The target is a UBN2 domain-containing protein from Phaseoleae.

Target sequence: MEGYSTNKSPLFKGVKCNKLSLLTRKYELFAMEDGEDIQAMFGSFQTILNELHCLNTNFDNYDNIDKILRSLSRKWRPQITTLRTVKNLHSMSIEELIGTLKVHE

Starting minibinder sequence: NNKKKNEKLIKELFKILKILDKRRAKLRQKLIAAGESVDEATTMETPEAYQLAGLARKMIKKLKKSNDPKIQKEIEEAIKEIIKIINN

Folding the sequences together gives this model.
């Protein structure tokens, strides 16, 4: 099974590692801003994903769903709890999530 | 028994996912608390943990679709490699 190799390759050294480290910080620290609507928040998040993709770095869909939910402002907590309980997040697309959030906005 | 082997491997993969969740939560706390002062080597553990988690989920999906012993053997070897990375 090719593609199961680990990330101990030289890819994580040098200039690319520095850029990837900075993008990883942006990803982990990402949060919805006060007064920001769902579409604006998603646009900002998508920019980070696009930059990661340019460095051949793509995180699993479930992890991106989970990150969006963790990044929403505090007023969204009841909807987040409902989504985590009711929906199968492992089979949900990001587009489905954003559409669902817009309905409750 | 091939079905039982898949269930054992899936259980092992879920244990790995739980370890990676805890590791990523710790790294997030470091980034939140320290911001820019967290060194580059420490922050590079984060994308590795995300990629290993994605790999583990792909392997679970394959095991749910097939009981092929060749797939089982390949996933068993990949689990051993992931564990080495996690423990190192």
């Amino acid at each position: 099974m090719e593609g199961y190799s680990t990330n101990k390759s030289p890819l994580f050294k040098g200039v690319k590692c520095n850029k990837l480290s900075l993008l990883t910080r942006k990803y982990e620290l990402f949060a919805m801003e006060d007064g920001e609507d769902i579409q604006a928040m998603f646009g900002s998040f998508q920019t980070i994903l696009n930059e990661l993709h340019c460095l051949n770095t793509n995180f699993d869909n479930y992890d991106n769903i989970d990150k969006i939910l963790r990044s929403l402002s505090r007023k969204w907590r009841p909807q987040i709890t409902t989504l985590r309980t009711v929906k199968n997040l492992h089979s949900m697309s990001i587009e489905e999530l954003i559409g669902t959030l817009k309905v409750h906005e | 028994n091939n079905k039982k082997k898949n269930e054992k491997l899936i259980k092992e993969l879920f244990k790995i996912l739980k370890i990676l969740d805890k590791r990523r939560a710790k790294l997030r706390q470091k980034l939140i608390a320290a911001g820019e002062s967290v060194d580059e080597a420490t922050t590079m553990e984060t994308p590795e943990a995300y990629q290993l988690a994605g790999l583990a989920r792909k392997m679970i999906k394959k095991l749910k679709k097939s009981n092929d012993p060749k797939i089982q053997k390949e996933i068993e070897e990949a689990i051993k490699e992931i564990i080495k990375i996690i423990n190192n």

Every structure and binding outcome here is a prediction from a modelled interface, not a measurement.

## Mutant 1: Y50K

The binder's Y50, on helix 2, lies against target Y27, E28, F59 and D63 and hydrogen-bonds to E28. With Y50K, predicted binding worsens sharply, and no reliable pose emerges. Lysine could complement the acids, but probably cannot replace a broad ring among aromatic neighbours.

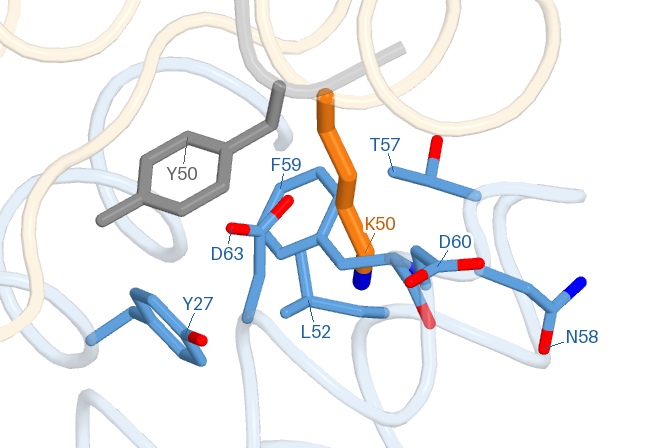
Y50K laid onto the earlier pose near target Y27, E28, F59 and D63 is shown with the old side chain gray, the new one orange and target residues blue. Throughout, dashed lines are the polar contacts of just the one model drawn; a bond that most other predictions lack is treated as absent in the text.

## Mutant 2: R57W

Farther along helix 2, R57 forms salt bridges with target D60 and D63 and rests on Y62. The R57W variant performs far worse than the running best in the model, with no dependable placement. Tryptophan offers stacking surface, but this acidic patch probably needs a positive charge.

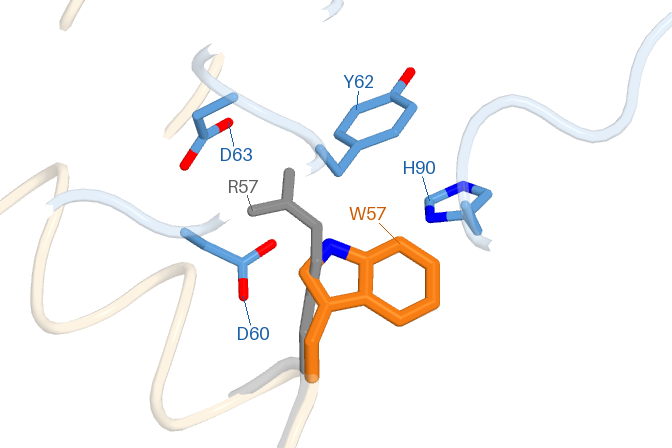
R57W is overlaid on the earlier pose beside target D60, Y62 and D63.

## Mutant 3: R57N

The same arginine, partner to target D60 and D63, becomes a small polar residue. Predicted binding after R57N is far weaker than that of the running best, and the pose is uncertain. Since bulky and small neutral replacements both fare badly, charge is the likely common loss.

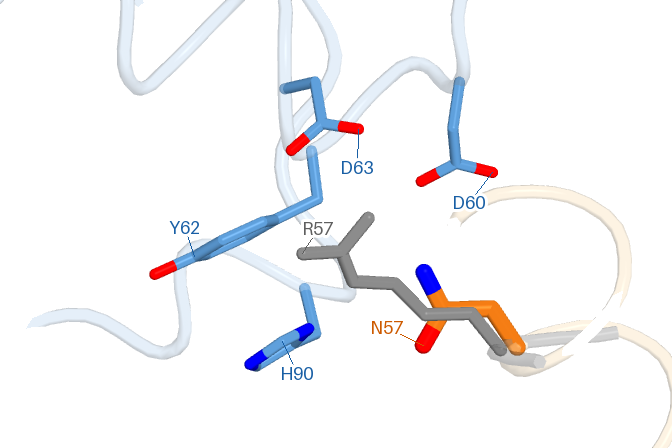
R57N is superimposed on the earlier pose near target D60, Y62 and D63.

## Mutant 4: E36D

E36, in the loop between the binder's first two helices, only grazes target R25. Per the model, E36D probably boosts affinity, and it becomes the running best. Aspartate keeps the charge on a shorter side chain and also only grazes R25, so the contacts do not explain the gain.

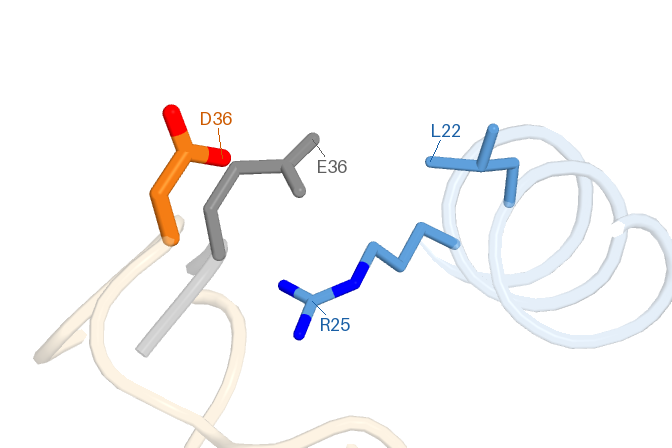
E36D appears with target L22 and R25.

## Mutant 5: R28Y

The binder's R28, on helix 1, forms a salt bridge with target E28 while sitting near the like-charged target R70. Here R28Y lowers predicted binding. Tyrosine lies against E28 but cannot pair with its charge, suggesting that the salt bridge is worth more than relief from repulsion.

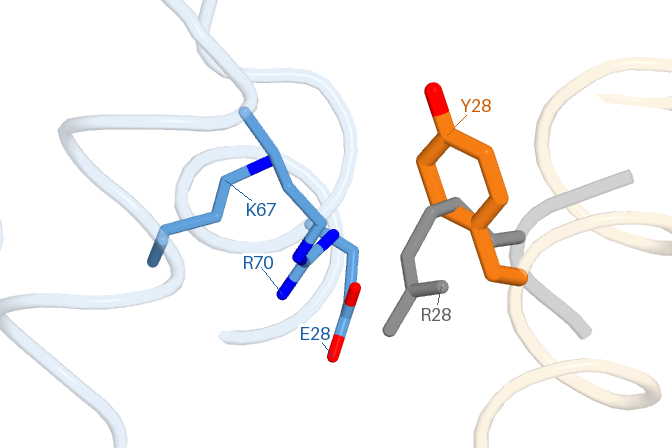
R28Y is shown with target E28, K67 and R70.

## Mutant 6: R24Q, L31F and D36E

On helix 1, R24 pairs with target D63 and L31 lies against target R25, E28 and L29, while the loop's D36 brushes R25. With R24Q, L31F and D36E together, predicted binding worsens greatly, leaving no trustworthy pose. Lost charge, added bulk and the reversal of an earlier gain could each contribute.

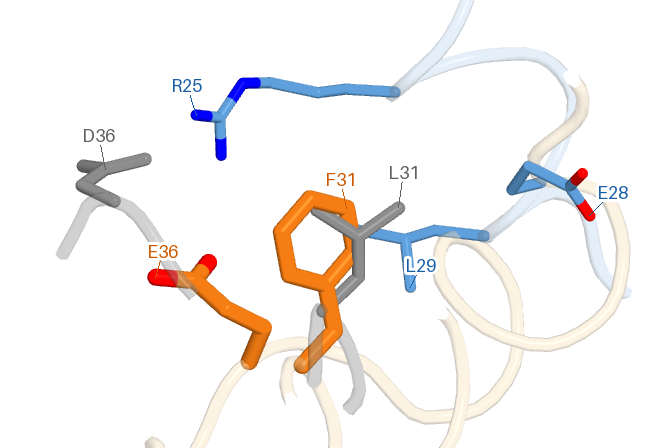
L31F and D36E are laid onto the earlier pose near target R25, E28 and L29.

## Mutant 7: R24Y

This edit changes only the binder's R24, the salt-bridge partner of target D63. In the model, the R24Y variant performs far worse than the running best and finds no convincing pose. D63 probably needs a positive partner here, which tyrosine cannot supply.

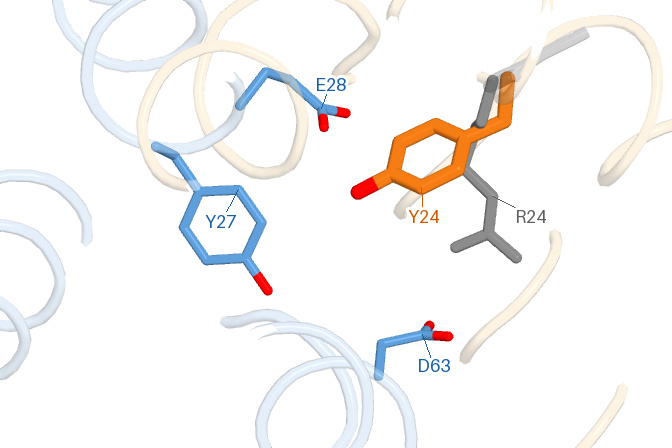
R24Y is overlaid on the earlier pose with target Y27, E28 and D63.

## Mutant 8: E48W

E48, on binder helix 2, has no lasting contact with the target. Computed binding after E48W is far poorer than that of the running best, and the binder cannot be placed reliably. No lost contact accounts for this, though a large hydrophobic ring might disturb the binder's fold or approach.

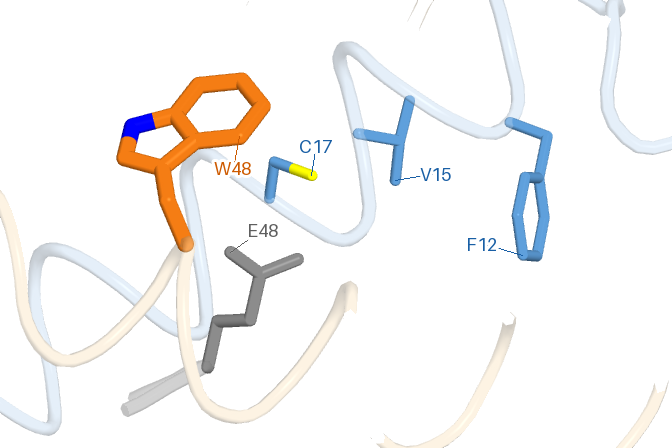
E48W is drawn with target F12, V15 and C17.

## Mutant 9: L31V

The binder's L31 rests against target R25, E28 and L29. Per the model, L31V probably lowers affinity. Valine keeps E28 and L29 but no longer reaches R25, which also loses its hydrogen bonds to binder T43 and the backbone of G35 and V38. New contacts, including T43's bond to target S21, apparently do not compensate, and valine may simply be too short.

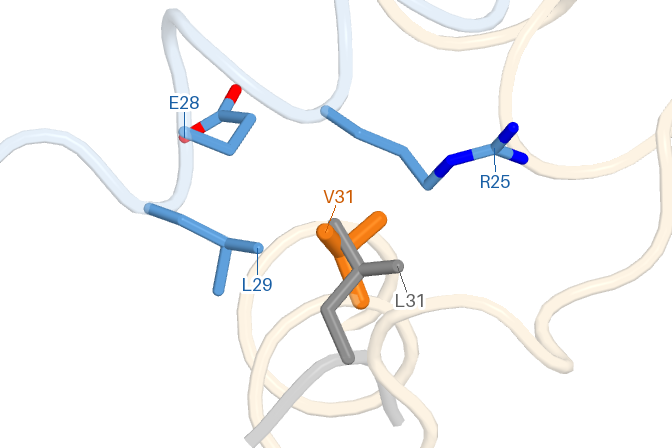
L31V appears beside target R25, E28 and L29.

## Mutant 10: R28G, D36E and E48N

Binder R28 pairs with target E28, D36 skims target R25, and E48 makes no steady contact. Here R28G, D36E and E48N lower predicted binding steeply, with no credible pose. Glycine removes the salt bridge and may loosen helix 1, but its effect cannot be separated from the other edits.

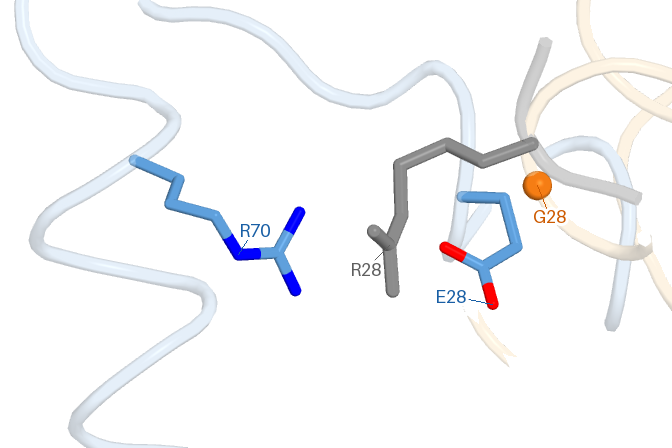
R28G is superimposed on the earlier pose near target E28 and R70.

## Mutant 11: D39G, Y50L and E77Q

The loop's D39 grazes target R25, Y50 nestles among target Y27, E28, F59 and D63, and E77 on helix 3 has no regular partner. With D39G, Y50L and E77Q, modelled binding worsens drastically and the pose is unresolved. Losing tyrosine's ring and hydroxyl is the likeliest cause, though Y50L is not tested alone.

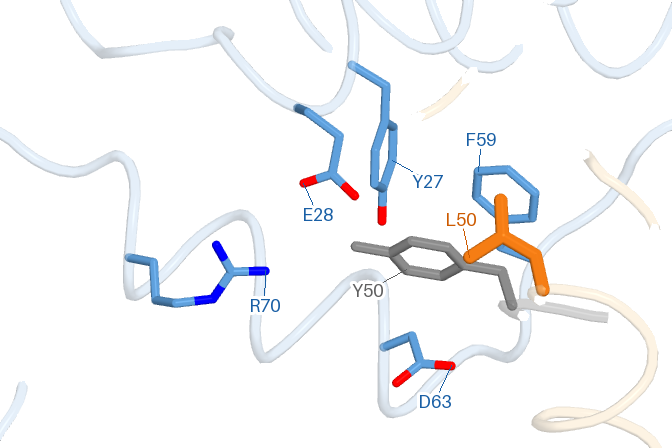
Y50L is laid onto the earlier pose among target Y27, E28, F59, D63 and R70.

## Mutant 12: R28W, E48M and R57H

Binder R28 pairs with target E28 and R57 with target D60 and D63, while E48 lacks a steady contact. The variant carrying R28W, E48M and R57H is predicted to perform far worse than the running best, without a reliable pose. Histidine is mostly neutral, so both arginines' charges are probably lost, but no single edit can be blamed.

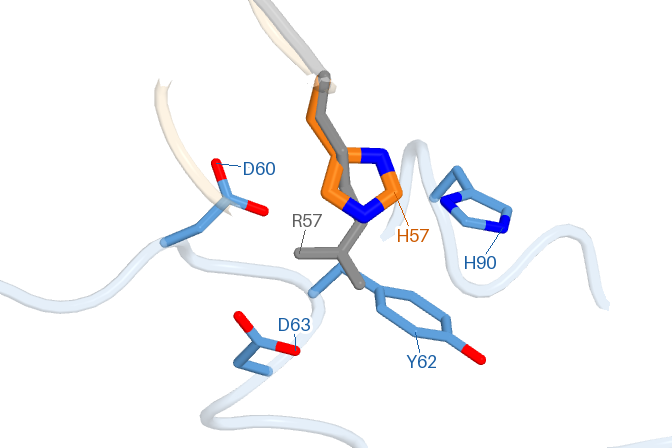
R57H is overlaid on the earlier pose beside target D60, Y62 and D63.

## Mutant 13: R24K

The binder's R24, paired with target D63, is exchanged for another positive residue. Predicted binding after R24K is worse than that of the running best. Lysine keeps the salt bridge and costs less than tyrosine did. Charge therefore seems to matter most, with arginine's reach and flat, hydrogen-bonding tip perhaps adding a better fit.

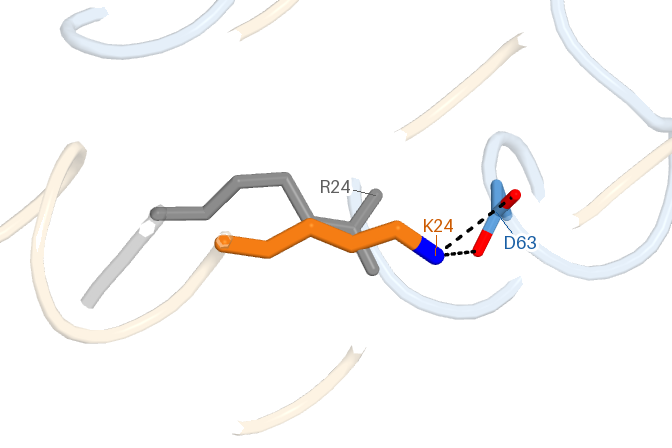
R24K is shown with target D63.

## Mutant 14: E40A

E40, at the start of binder helix 2, lies against target N18 and S21. Per the model, E40A probably lowers affinity. Alanine loses N18 and only brushes S21, suggesting that this polar edge needs a longer side chain.

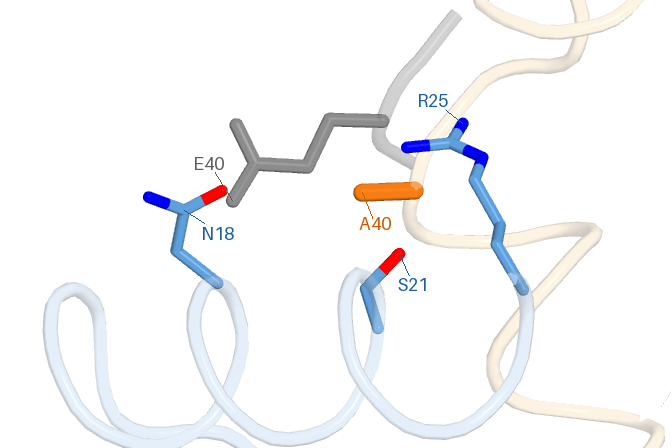
E40A appears with target N18, S21 and R25.

## Mutant 15: P47A

P47, within binder helix 2, contacts target L20, T24 and F59. Here P47A raises predicted binding and becomes the running best, joining E36D. Alanine keeps only T24, and the pose shifts. Binder Y50 gains a hydrogen bond to target R70, and T43 moves its hydrogen bond from target R25 to S21, while L31 and the V38 backbone let go of R25. Removing proline may let the helix settle more favorably.

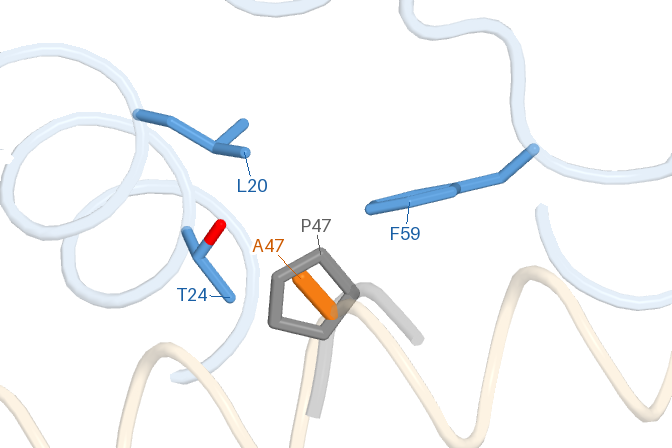
P47A is drawn with target L20, T24 and F59.

## Mutant 16: Y50K

In the shifted pose, binder Y50 still lies against target Y27, E28, F59 and D63, and hydrogen-bonds to E28 and R70. When Y50K is tried in this setting, predicted binding worsens severely, with no dependable pose. The ring and hydroxyl appear to matter in either arrangement.

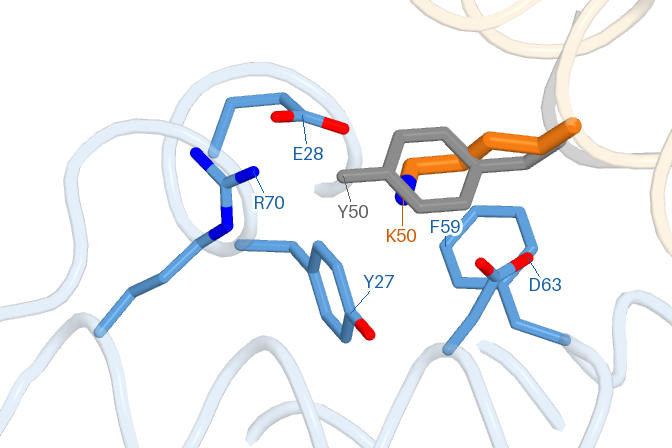
Y50K is superimposed on the earlier pose among target Y27, E28, F59, D63 and R70.

## Mutant 17: V38D

V38, in the binder's loop, now leans on target L22. The V38D variant performs on par with the running best in the model and is not carried forward. Aspartate only skims target S21, and binder Y50 loses its bond to target R70. Neither that bond nor the L22 contact seems essential.

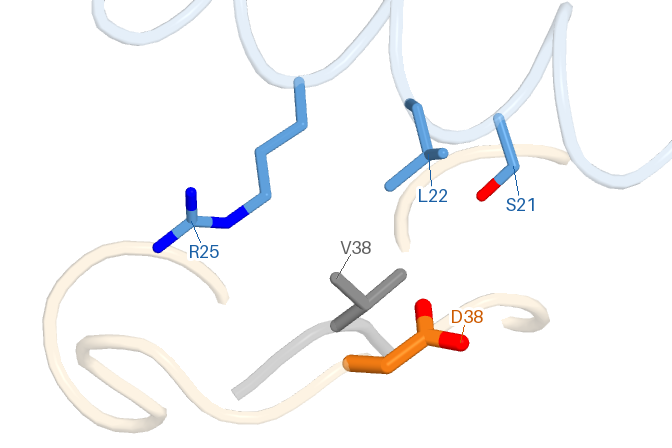
V38D is shown near target S21, L22 and R25.

## Mutant 18: L31I, Q51G and L55Q

Binder L31 now contacts only target E28. On helix 2, Q51 grazes target T57 and F59, and L55 has no steady partner. Predicted binding after L31I, Q51G and L55Q is better than that of the running best, and all three are kept.

I31 covers target E28 and L29, G51 brushes target Y4, and Q55 stays clear. Binder D36 replaces G35 in making a backbone hydrogen bond to target R25, while binder R28 settles against target R70 and A47 against target L20. Closer packing may explain the gain, but no edit can be credited alone.

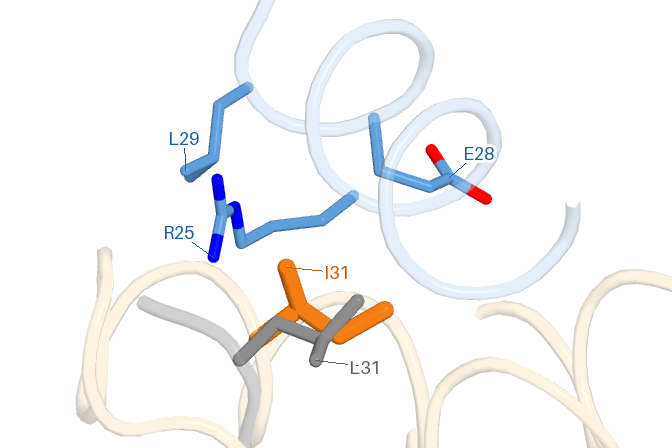
L31I appears with target R25, E28 and L29.

## The final design

The overall best carries L31I, E36D, P47A, Q51G and L55Q. It is predicted to bind far better than the starting design, through a confidently modelled interface.

Final sequence: NNKKKNEKLIKELFKILKILDKRRAKLRQKIIAAGDSVDEATTMETAEAYGLAGQARKMIKKLKKSNDPKIQKEIEEAIKEIIKIINN

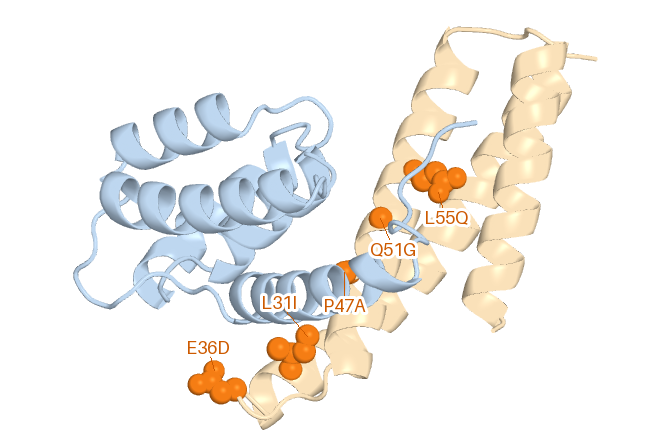
The whole final complex shows the target in pale blue and the binder in pale orange, with side chains that differ from the start as orange spheres.

## What this target wants

The predictions favor arginines facing the target's acids: binder R24 against D63, R28 against E28, and R57 against D60 and D63. Between these acidic sites they favor tyrosine at binder position 50, its ring against target Y27 and F59 and its hydroxyl available to E28 and R70.

Along helix 2, binder T43, M44, T46 and A47 cover target L20, S21 and T24, although only position 47 is varied, with alanine preferred to proline. Binder position 40 does better with glutamate than alanine. Position 31 suits leucine or, alongside its companion edits, isoleucine. Aspartate is favored at 36, where it ends up in a salt bridge with target R25, while position 38 tolerates valine or aspartate.

The predictions argue against neutralizing any of those arginines, using lysine at 24 or 50, shortening 31 to valine, or placing tryptophan at 48, even though the original residue there makes no steady contact with the target.